Substitutions in a nanobody directed at a bacterial quinol monooxygenase

The target is a bacterial quinol monooxygenase: MMRRVKPAMGALTLAAFMLAVGAGRQARALTVPDKPIVRIAEVEIDPAQIEEYKTYLREEIAASVAREPGVLSLSAVAIAGQPASIRLLEVYASDAAYQAHLRTPHFLKYKQGTADMVRSLRLIETEPVMLCAKGGGSYC

The starting nanobody, numbered sequentially along its chain, is: QVQLQESGGGLVQPGGSLRLSCAASGTIARIPLLGWYRQAPGKERELVASITSARITNYAESVEGRFTISRDNVKNTLYLQMNSLKPEDTAMYYCRDIVFNSWGQGTQVTVSS

Here is the predicted structure of the unmutated complex.
């Protein structure tokens, strides 16, 4: 009564599948890296509503920076002697981060609540020269 | 900024209907907040309705239940369906990209017997 020897053939088939993993990484490496979005916003506000507008703006900025990893910086100032002339420097990690920001509940609350307070808005596309703060920055 | 152009205004009797259209020069699919405004003679411009990119709507109390805002992202068009029209609805109607503060030229709606 002859018993067949057990086949020991399981080890040679694993090496052929290791090459497929590299193609997935190469496809991702061919994509263009996300570019930061850096913008200046020039906002002119109804003088009668400046303090109410600033309340909305402070809430939106605080929520955006605290909740959105892709909002790298939002800084807002009023021009000295021109309290209705607001200027913002806005820094987003990518276009995808900026588009996500525009859909957030806190951004939409700000835009809906201030829509009748804004007399004009101008967005200025920029190319950063240097963006430094204590603790570093993306272009420092 | 997107360019916006309204159409579909006109003269209508009380209780009638109109549908306003707002054509955009670019895609509206990514515009987070669009709206219709109106300005009656001698009055300030007021919000009529707004719609988010997720199609969440908001209406002025004076038009709720009578007007319907909608967006067609394939046709790049914002709509306002106006039913049960009243003389008080007589105004110039404007579409707006609320986020970027872009306005159309307006279309006149006149409701009179």
């Amino acid at each position: 009564m002859m018993r067949r020897v057990k086949p020991a053939m399981g080890a040679l088939t694993l090496a052929a599948f290791m090459l497929a993993v590299g193609a997935g990484r190469q496809a991702r490496a061919l994509t263009v890296p996300d570019k930061p979005i850096v913008r200046i916003a020039e906002v002119e506000i109804d003088p009668a509503q400046i303090e109410e507008y600033k309340t909305y703006l402070r809430e939106e900025i605080a929520a955006s920076v605290a909740r959105e990893p892709g909002v790298l910086s939002l800084s807002a100032v009023a021009i000295a002697g021109q309290p209705a002339s607001i200027r913002l420097l806005e820094v987003y990690a990518s276009d995808a981060a900026y588009q996500a920001h525009l859909r957030t509940p806190h951004f939409l609350k700000y835009k809906q609540g201030t829509a009748d307070m804004v007399r004009s808005l101008r967005l200025i596309e920029t190319e950063p020269v240097m963006l430094c703060a204590k603790g570093g920055g993306s272009y420092c | 900024q997107v360019q916006l152009q309204e159409s579909g205004g006109g003269l209508v009797q009380p209780g009638g209907s109109l549908r306003l259209s707002c054509a955009a020069s670019g895609t509206i699919a990514r515009i987070p907040l669009l709206g219709w405004y109106r300005q009656a003679p001698g009055k300030e411009r007021e919000l009529v309705a707004s719609i988010t990119s997720a199609r969440i709507t908001n209406y002025a109390e004076s038009v709720e239940g009578r007007f319907t805002i909608s967006r067609d992202n394939v046709k790049n068009t914002l709509y306002l369906q106006m039913n049960s029209l009243k003389p008080e609805d007589t105004a110039m109607y404007y579409c707006r990209d609320i986020v970027f503060n872009s306005w159309g030229q307006g279309t006149q709606v006149t409701v009179s017997s």

Every structure and outcome here reflects a computed view of the interface, not a laboratory measurement.

1. The thing to know about Ser53→Phe, in CDR2, is that it is predicted to strengthen the interaction greatly. The serine only grazes target Arg103, whereas the phenylalanine rests against both Arg103 and Leu108. An aromatic ring can cover a leucine and the aliphatic stem of an arginine, which probably explains the gain. Elsewhere, binder Ile98 picks up target Ala115, and binder Arg30 loses its packing against target Gln99. This candidate becomes the parent sequence.

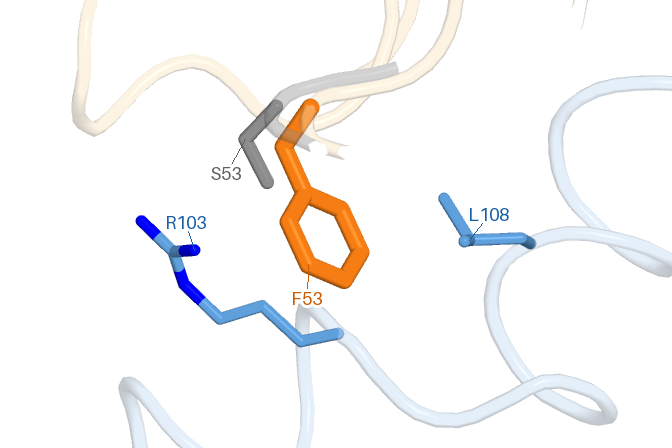
Ser53→Phe is shown beside target Arg103 and Leu108, with the old side chain gray, the new one orange and the target residues blue. Here and below, any dashes link polar atoms that lie close in one sampled model; the text follows the consensus of the predictions, so the two can differ.

2. Together, Ile98→Tyr and Val99→Trp in CDR3 make the nanobody bind far worse in the prediction. In the parent sequence, Ile98 lies against target Ala115, and Val99 against target Leu102 and Phe107. The candidate cannot be placed reliably on the target. Two large rings may overfill a space suited to aliphatic side chains, though neither can be blamed individually. Both are discarded.

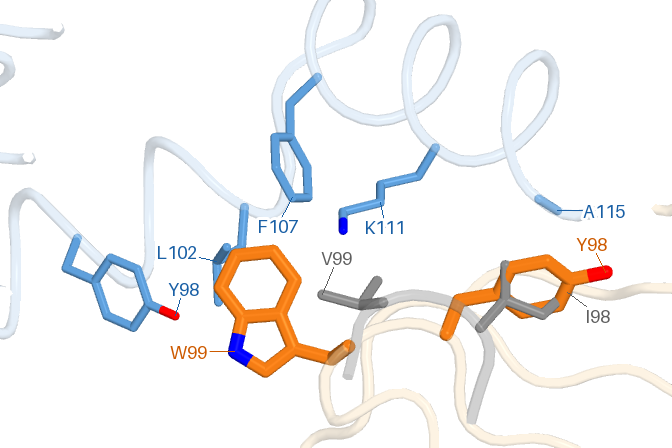
Ile98→Tyr and Val99→Trp are laid onto the parent's pose near target Leu102, Phe107 and Ala115.

3. Applied to this binder, Leu33→Phe in CDR1 and Ile98→Phe in CDR3 are predicted to be highly detrimental. Leu33 ordinarily sits against target Lys111 and Gln112, and Ile98 against target Ala115, all on one helical stretch. With the two phenylalanines, no dependable binding arrangement emerges. Crowding against the helix is plausible, but there are no new contacts to confirm it. The parent sequence stands.

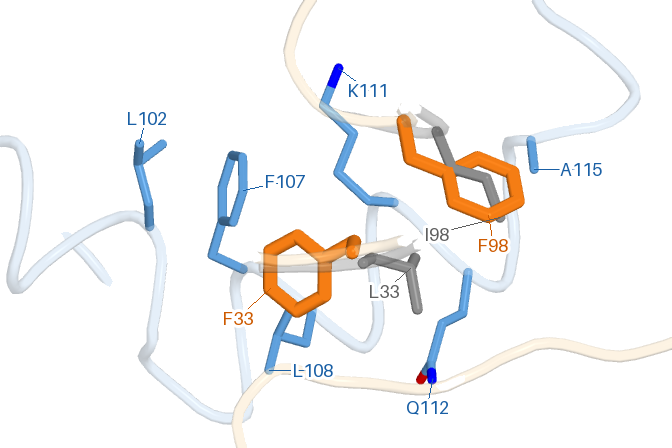
Leu33→Phe and Ile98→Phe are superimposed on the parent's pose beside target Lys111, Gln112 and Ala115.

4. When Arg30→Asp in CDR1 and Ile56→Thr in CDR2 are applied, binding is expected to strengthen. Arg30 only skims target Gln99 and Arg103, while Asp30 forms a backbone hydrogen bond with Arg103. Removing a positive charge beside an arginine may also relieve repulsion. Binder position 56 has no lasting contact before or after, but the substitutions are not tested separately, so the credit belongs to the pair. Both are carried forward.

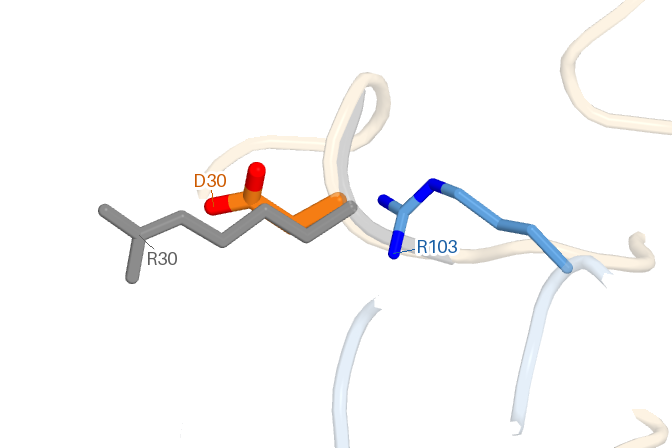
Arg30→Asp is shown with target Arg103.

5. Taken on its own, Ala54→Asp in CDR2 appears to favor binding in the model. Neither the alanine nor the aspartate touches the target consistently, so the contacts do not explain the improvement. Asp54 joins the parent sequence.

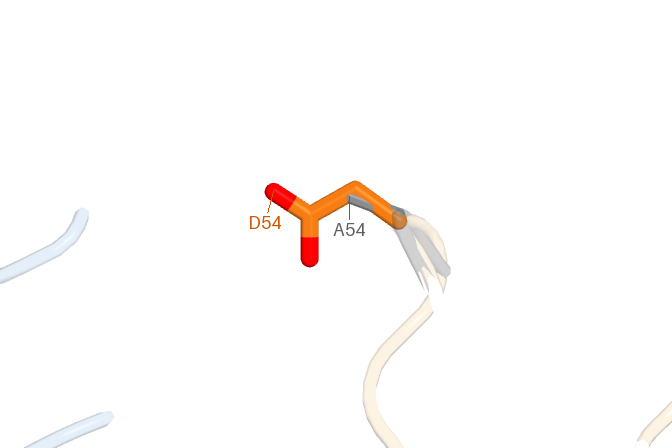
Ala54→Asp is shown with no target residue near enough to draw.

6. Carrying Ile98→Ser in CDR3, the modelled complex appears far less stable than that of the parent sequence. Ile98 now makes only glancing contact with target Lys111 and Ala115, and the serine gains a backbone hydrogen bond to Lys111. Binder Asp30 also adds a salt bridge to target Arg103, and binder Ser50 a hydrogen bond to target Gln112. However, binder Arg96 loses its hydrogen bond to the target's Ala115 backbone, and binder Val99 loses its packing against target Phe107 and its backbone bond to Lys111. The isoleucine may therefore help hold its neighbors in position, and it is retained.

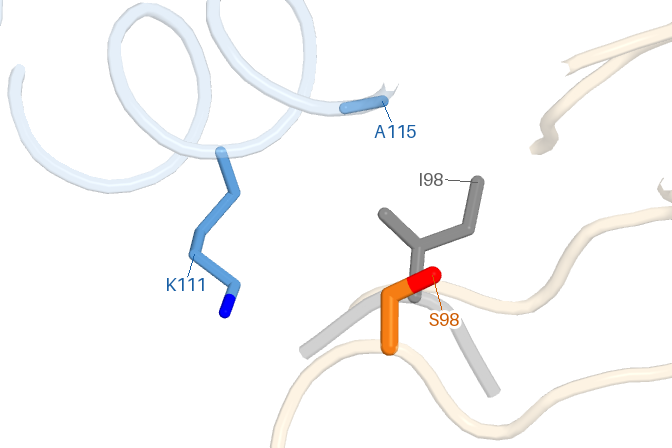
Ile98→Ser is shown near target Lys111 and Ala115.

7. The thing to know about the CDR2 reversion Phe53→Ser is that it weakens the predicted interaction. The ring's coverage of target Arg103 and Leu108 shrinks to a faint touch on Leu108, and the nanobody shifts. Binder Leu47, Ser50 and Thr52 gain contacts with target Asp116, Gln112 and Leu108, respectively. Meanwhile, binder Arg96 and Val99 lose their hydrogen bonds, and binder Phe100 leaves target Leu123. The ring seems to anchor the orientation, and the parent sequence keeps it.

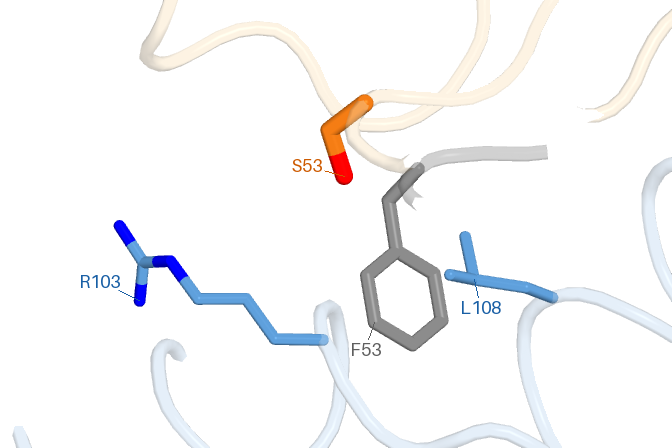
Phe53→Ser is shown beside target Arg103 and Leu108.

8. Pairing Phe53→Ser with Asn101→Asp in CDR3 is computed to make the nanobody bind worse. Ser53 scarcely reaches target Arg103 and Leu108, and Asp101 keeps little of the asparagine's contact with target Leu121. New contacts, including a salt bridge from binder Asp30 to target Arg103, accompany the loss of the binder's Arg96 and Val99 hydrogen bonds. Since Ser53 alone is already unfavorable, the missing ring could account for the result. Neither substitution is kept.

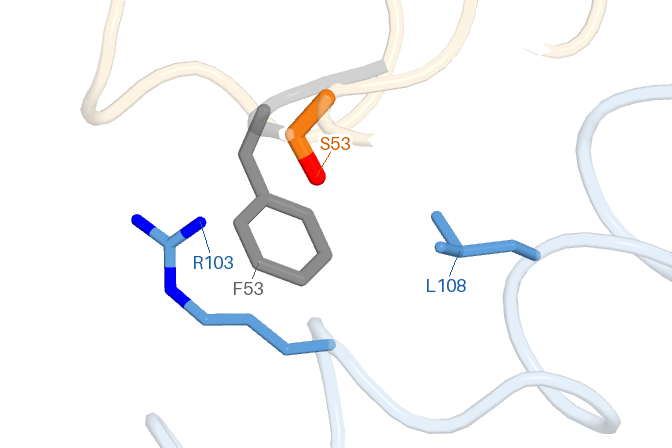
The Phe53→Ser substitution of this pair is shown with target Arg103 and Leu108.

9. Applied together, Thr52→Arg in CDR2 and Phe100→Met in CDR3 are predicted to be very damaging to binding. In the parent sequence, Thr52 brushes target Leu108 and Gln112, while Phe100 lies against target Leu102 and Leu123. No trustworthy placement is found for the candidate. A long, charged arginine may fit poorly there, or a flexible methionine may be a poor replacement for the ring. Both are dropped.

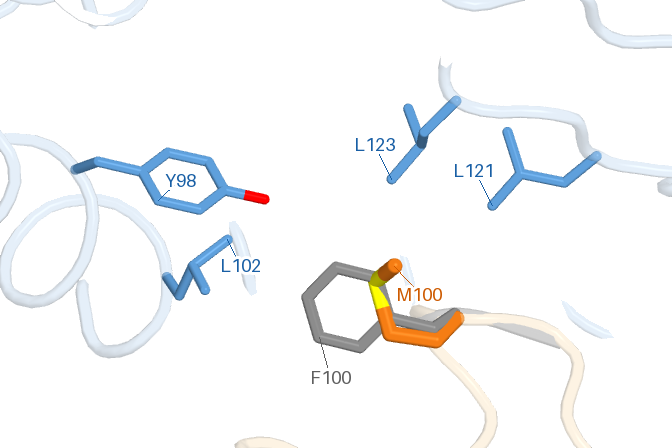
Phe100→Met is laid onto the parent's pose among target Tyr98, Leu102, Leu121 and Leu123.

10. When Phe100→Tyr and Asn101→Gln are applied in CDR3, predicted binding persists about unchanged. The tyrosine keeps target Leu123 and trades packing against Leu102 for a hydrogen bond to target Tyr98. The longer glutamine reaches target Val118 as well as Leu121, and binder Thr52 settles against target Leu108. These conservative substitutions preserve a ring and an amide, which may be why they are tolerated. The parent sequence is unchanged.

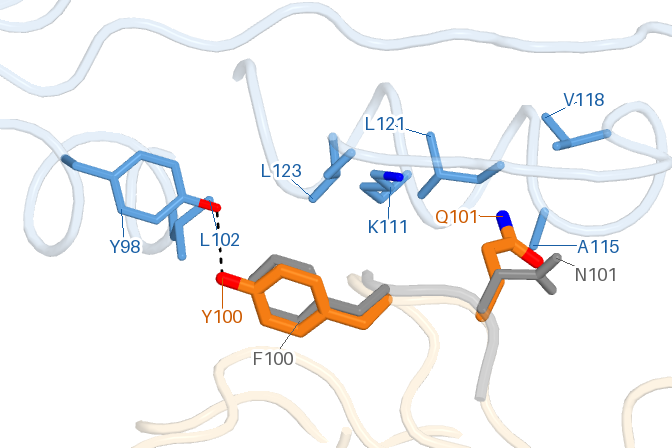
Phe100→Tyr and Asn101→Gln are shown with nearby target residues, including Tyr98, Val118, Leu121 and Leu123.

11. Taken as a pair, Arg96→Ser and Val99→Phe in CDR3 appear to disfavor computed binding strongly. Ser96 gives up the arginine's hydrogen bond to the backbone of target Ala115. Phe99 contacts target Leu102, Phe107 and Leu123 but lacks the valine's backbone bond to Lys111. The nanobody moves, bringing its framework residues Tyr37 and Leu47 to target Ala115 and its Glu44 to target Arg119. The lost arginine, the bulky ring or both may be responsible, and the candidate is set aside.

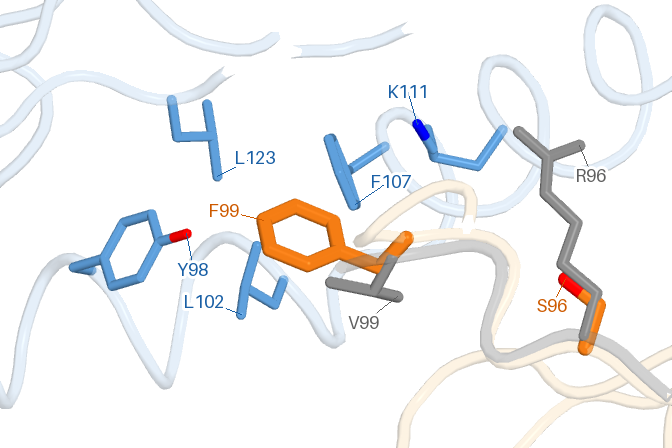
Arg96→Ser and Val99→Phe are shown near target Leu102, Phe107, Lys111 and Leu123, with the old binder laid onto the new pose.

12. Carrying Asp30→Asn in CDR1 and Phe53→Leu in CDR2, the predicted complex appears much less stable than the parent's. Asn30 makes a backbone hydrogen bond to target Arg103, which Asp30 only grazes in the current parent. Leu53 keeps Arg103 but misses target Leu108. Framework contacts form, while binder Arg96 and Val99 again lose their hydrogen bonds. The result fits a need for a side chain spanning both target residues, although the leucine's effect is not isolated. Neither substitution is adopted.

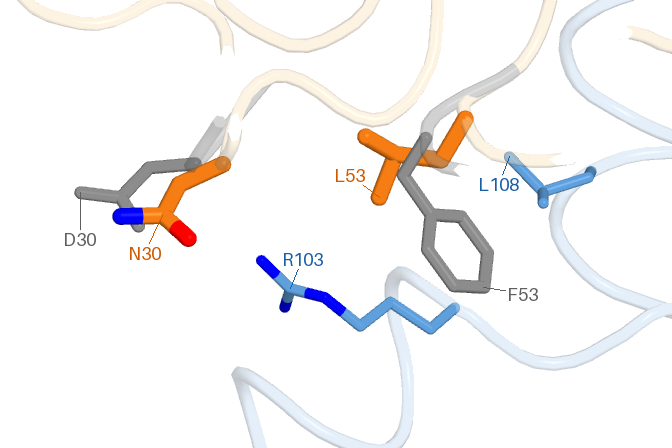
Asp30→Asn and Phe53→Leu are shown beside target Arg103 and Leu108.

13. The thing to know about Ala29→Phe in CDR1 with Ser50→His in CDR2 is that the pair leaves predicted binding essentially alone. Ala29 lightly touches target Arg103, and the phenylalanine finds no stable partner. His50 turns a marginal contact with target Gln112 into closer packing. The added bulk brings no evident net benefit, so the parent sequence stays.

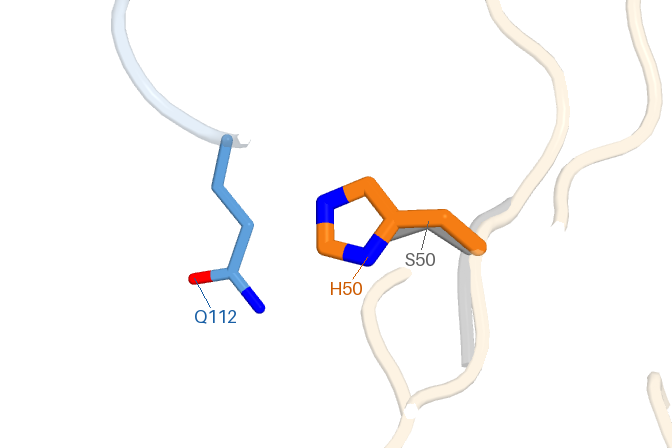
Ser50→His is shown with target Gln112.

14. By itself, Asn101→Asp in CDR3 is expected to make the nanobody bind much as before. The aspartate stays against target Leu121 and adds a hydrogen bond to its backbone. Binder Tyr37 and Leu47 engage target Ala115 and Asp116, respectively, while binder Val99 loses its backbone bond to target Lys111. This neutral result supports reading Ser53 as the liability in candidate 8. Asp101 is not carried forward.

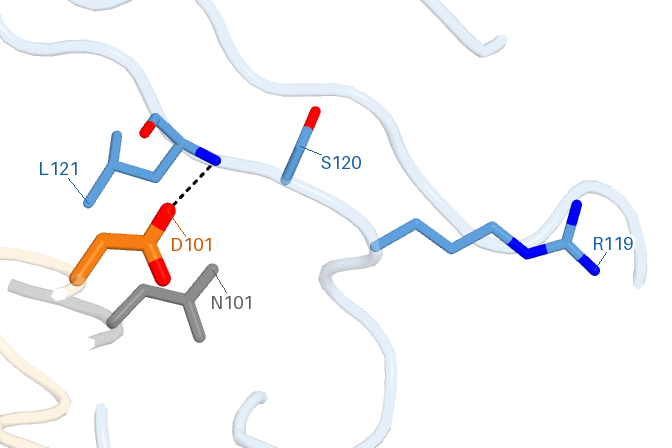
Asn101→Asp is shown alongside target Arg119, Ser120 and Leu121.

15. Applied to this binder, Asn58→Leu in CDR2 and Val99→Ile in CDR3 are predicted to be beneficial. Asn58 has no persistent contact, but the leucine nestles against target Met2, Arg3, Arg4 and Gln112, probably using their nonpolar portions. Ile99 keeps target Phe107, adds Leu102, and meets Lys111 through packing in place of a backbone bond. The nanobody repositions: its Tyr37 and Leu47 hydrogen-bond to target Ala115 and Asp116, and its Glu44 forms a salt bridge with target Arg119. Binder Arg96 loses its bond to Ala115, and binder Phe100 leaves target Leu123. Broader nonpolar packing may explain the gain, but neither substitution can claim it alone. Both are kept.

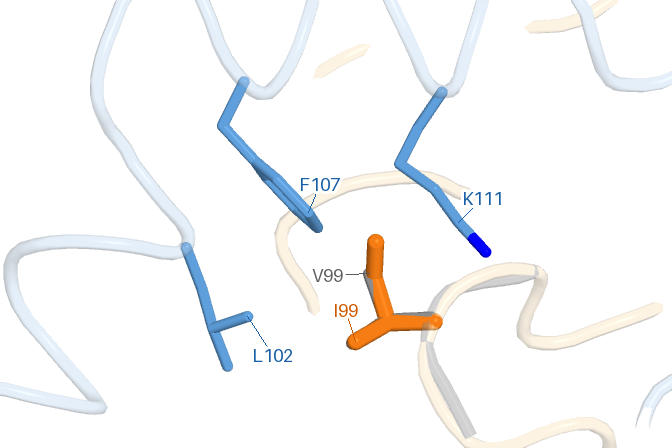
Val99→Ile is shown near target Leu102, Phe107 and Lys111, with the old binder laid onto the new pose.

The best design is candidate 15, which combines Arg30→Asp, Ser53→Phe, Ala54→Asp, Ile56→Thr, Asn58→Leu and Val99→Ile. It has a confidently modelled interface and is predicted to bind far better than the starting nanobody.

Its sequence is: QVQLQESGGGLVQPGGSLRLSCAASGTIADIPLLGWYRQAPGKERELVASITFDRTTLYAESVEGRFTISRDNVKNTLYLQMNSLKPEDTAMYYCRDIIFNSWGQGTQVTVSS

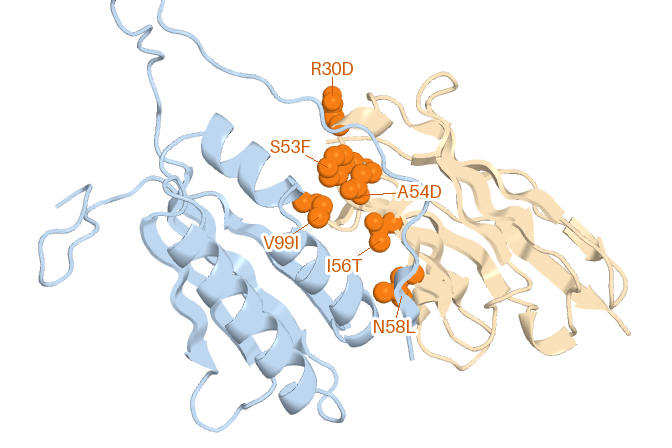
The whole final complex is shown with the target pale blue, the binder pale orange and the side chains that differ from the start as orange spheres.

The predictions favor a binder that covers the target's helical surface from Leu102 to Asp116. The clearest preference is for phenylalanine at binder position 53, spanning target Arg103 and Leu108. Along the same surface, the favored binder has aliphatic side chains at Leu33, Ile98 and Ile99, and an aromatic ring at position 100. Binder position 101, beside target Leu121, tolerates asparagine, aspartate or glutamine.

Around this center, the favored design places Asp30 by target Arg103, and Thr56 and Leu58 against the target's N-terminal segment, although each of these is tested only in a pair. Its Asp54 helps for no visible reason. Its framework also takes part, with Tyr37 and Leu47 at target Ala115 and Asp116, and with Glu44 and Glu64 pairing with target Arg119 and Arg3.

The predictions argue against serine at binder position 53 or 98. They also disfavor the combinations that put aromatic rings at binder positions 33, 98 or 99, and those that pair Arg52 with Met100 or Asn30 with Leu53. Extra hydrogen bonds and salt bridges are not enough to improve predicted binding when the central packing is lost.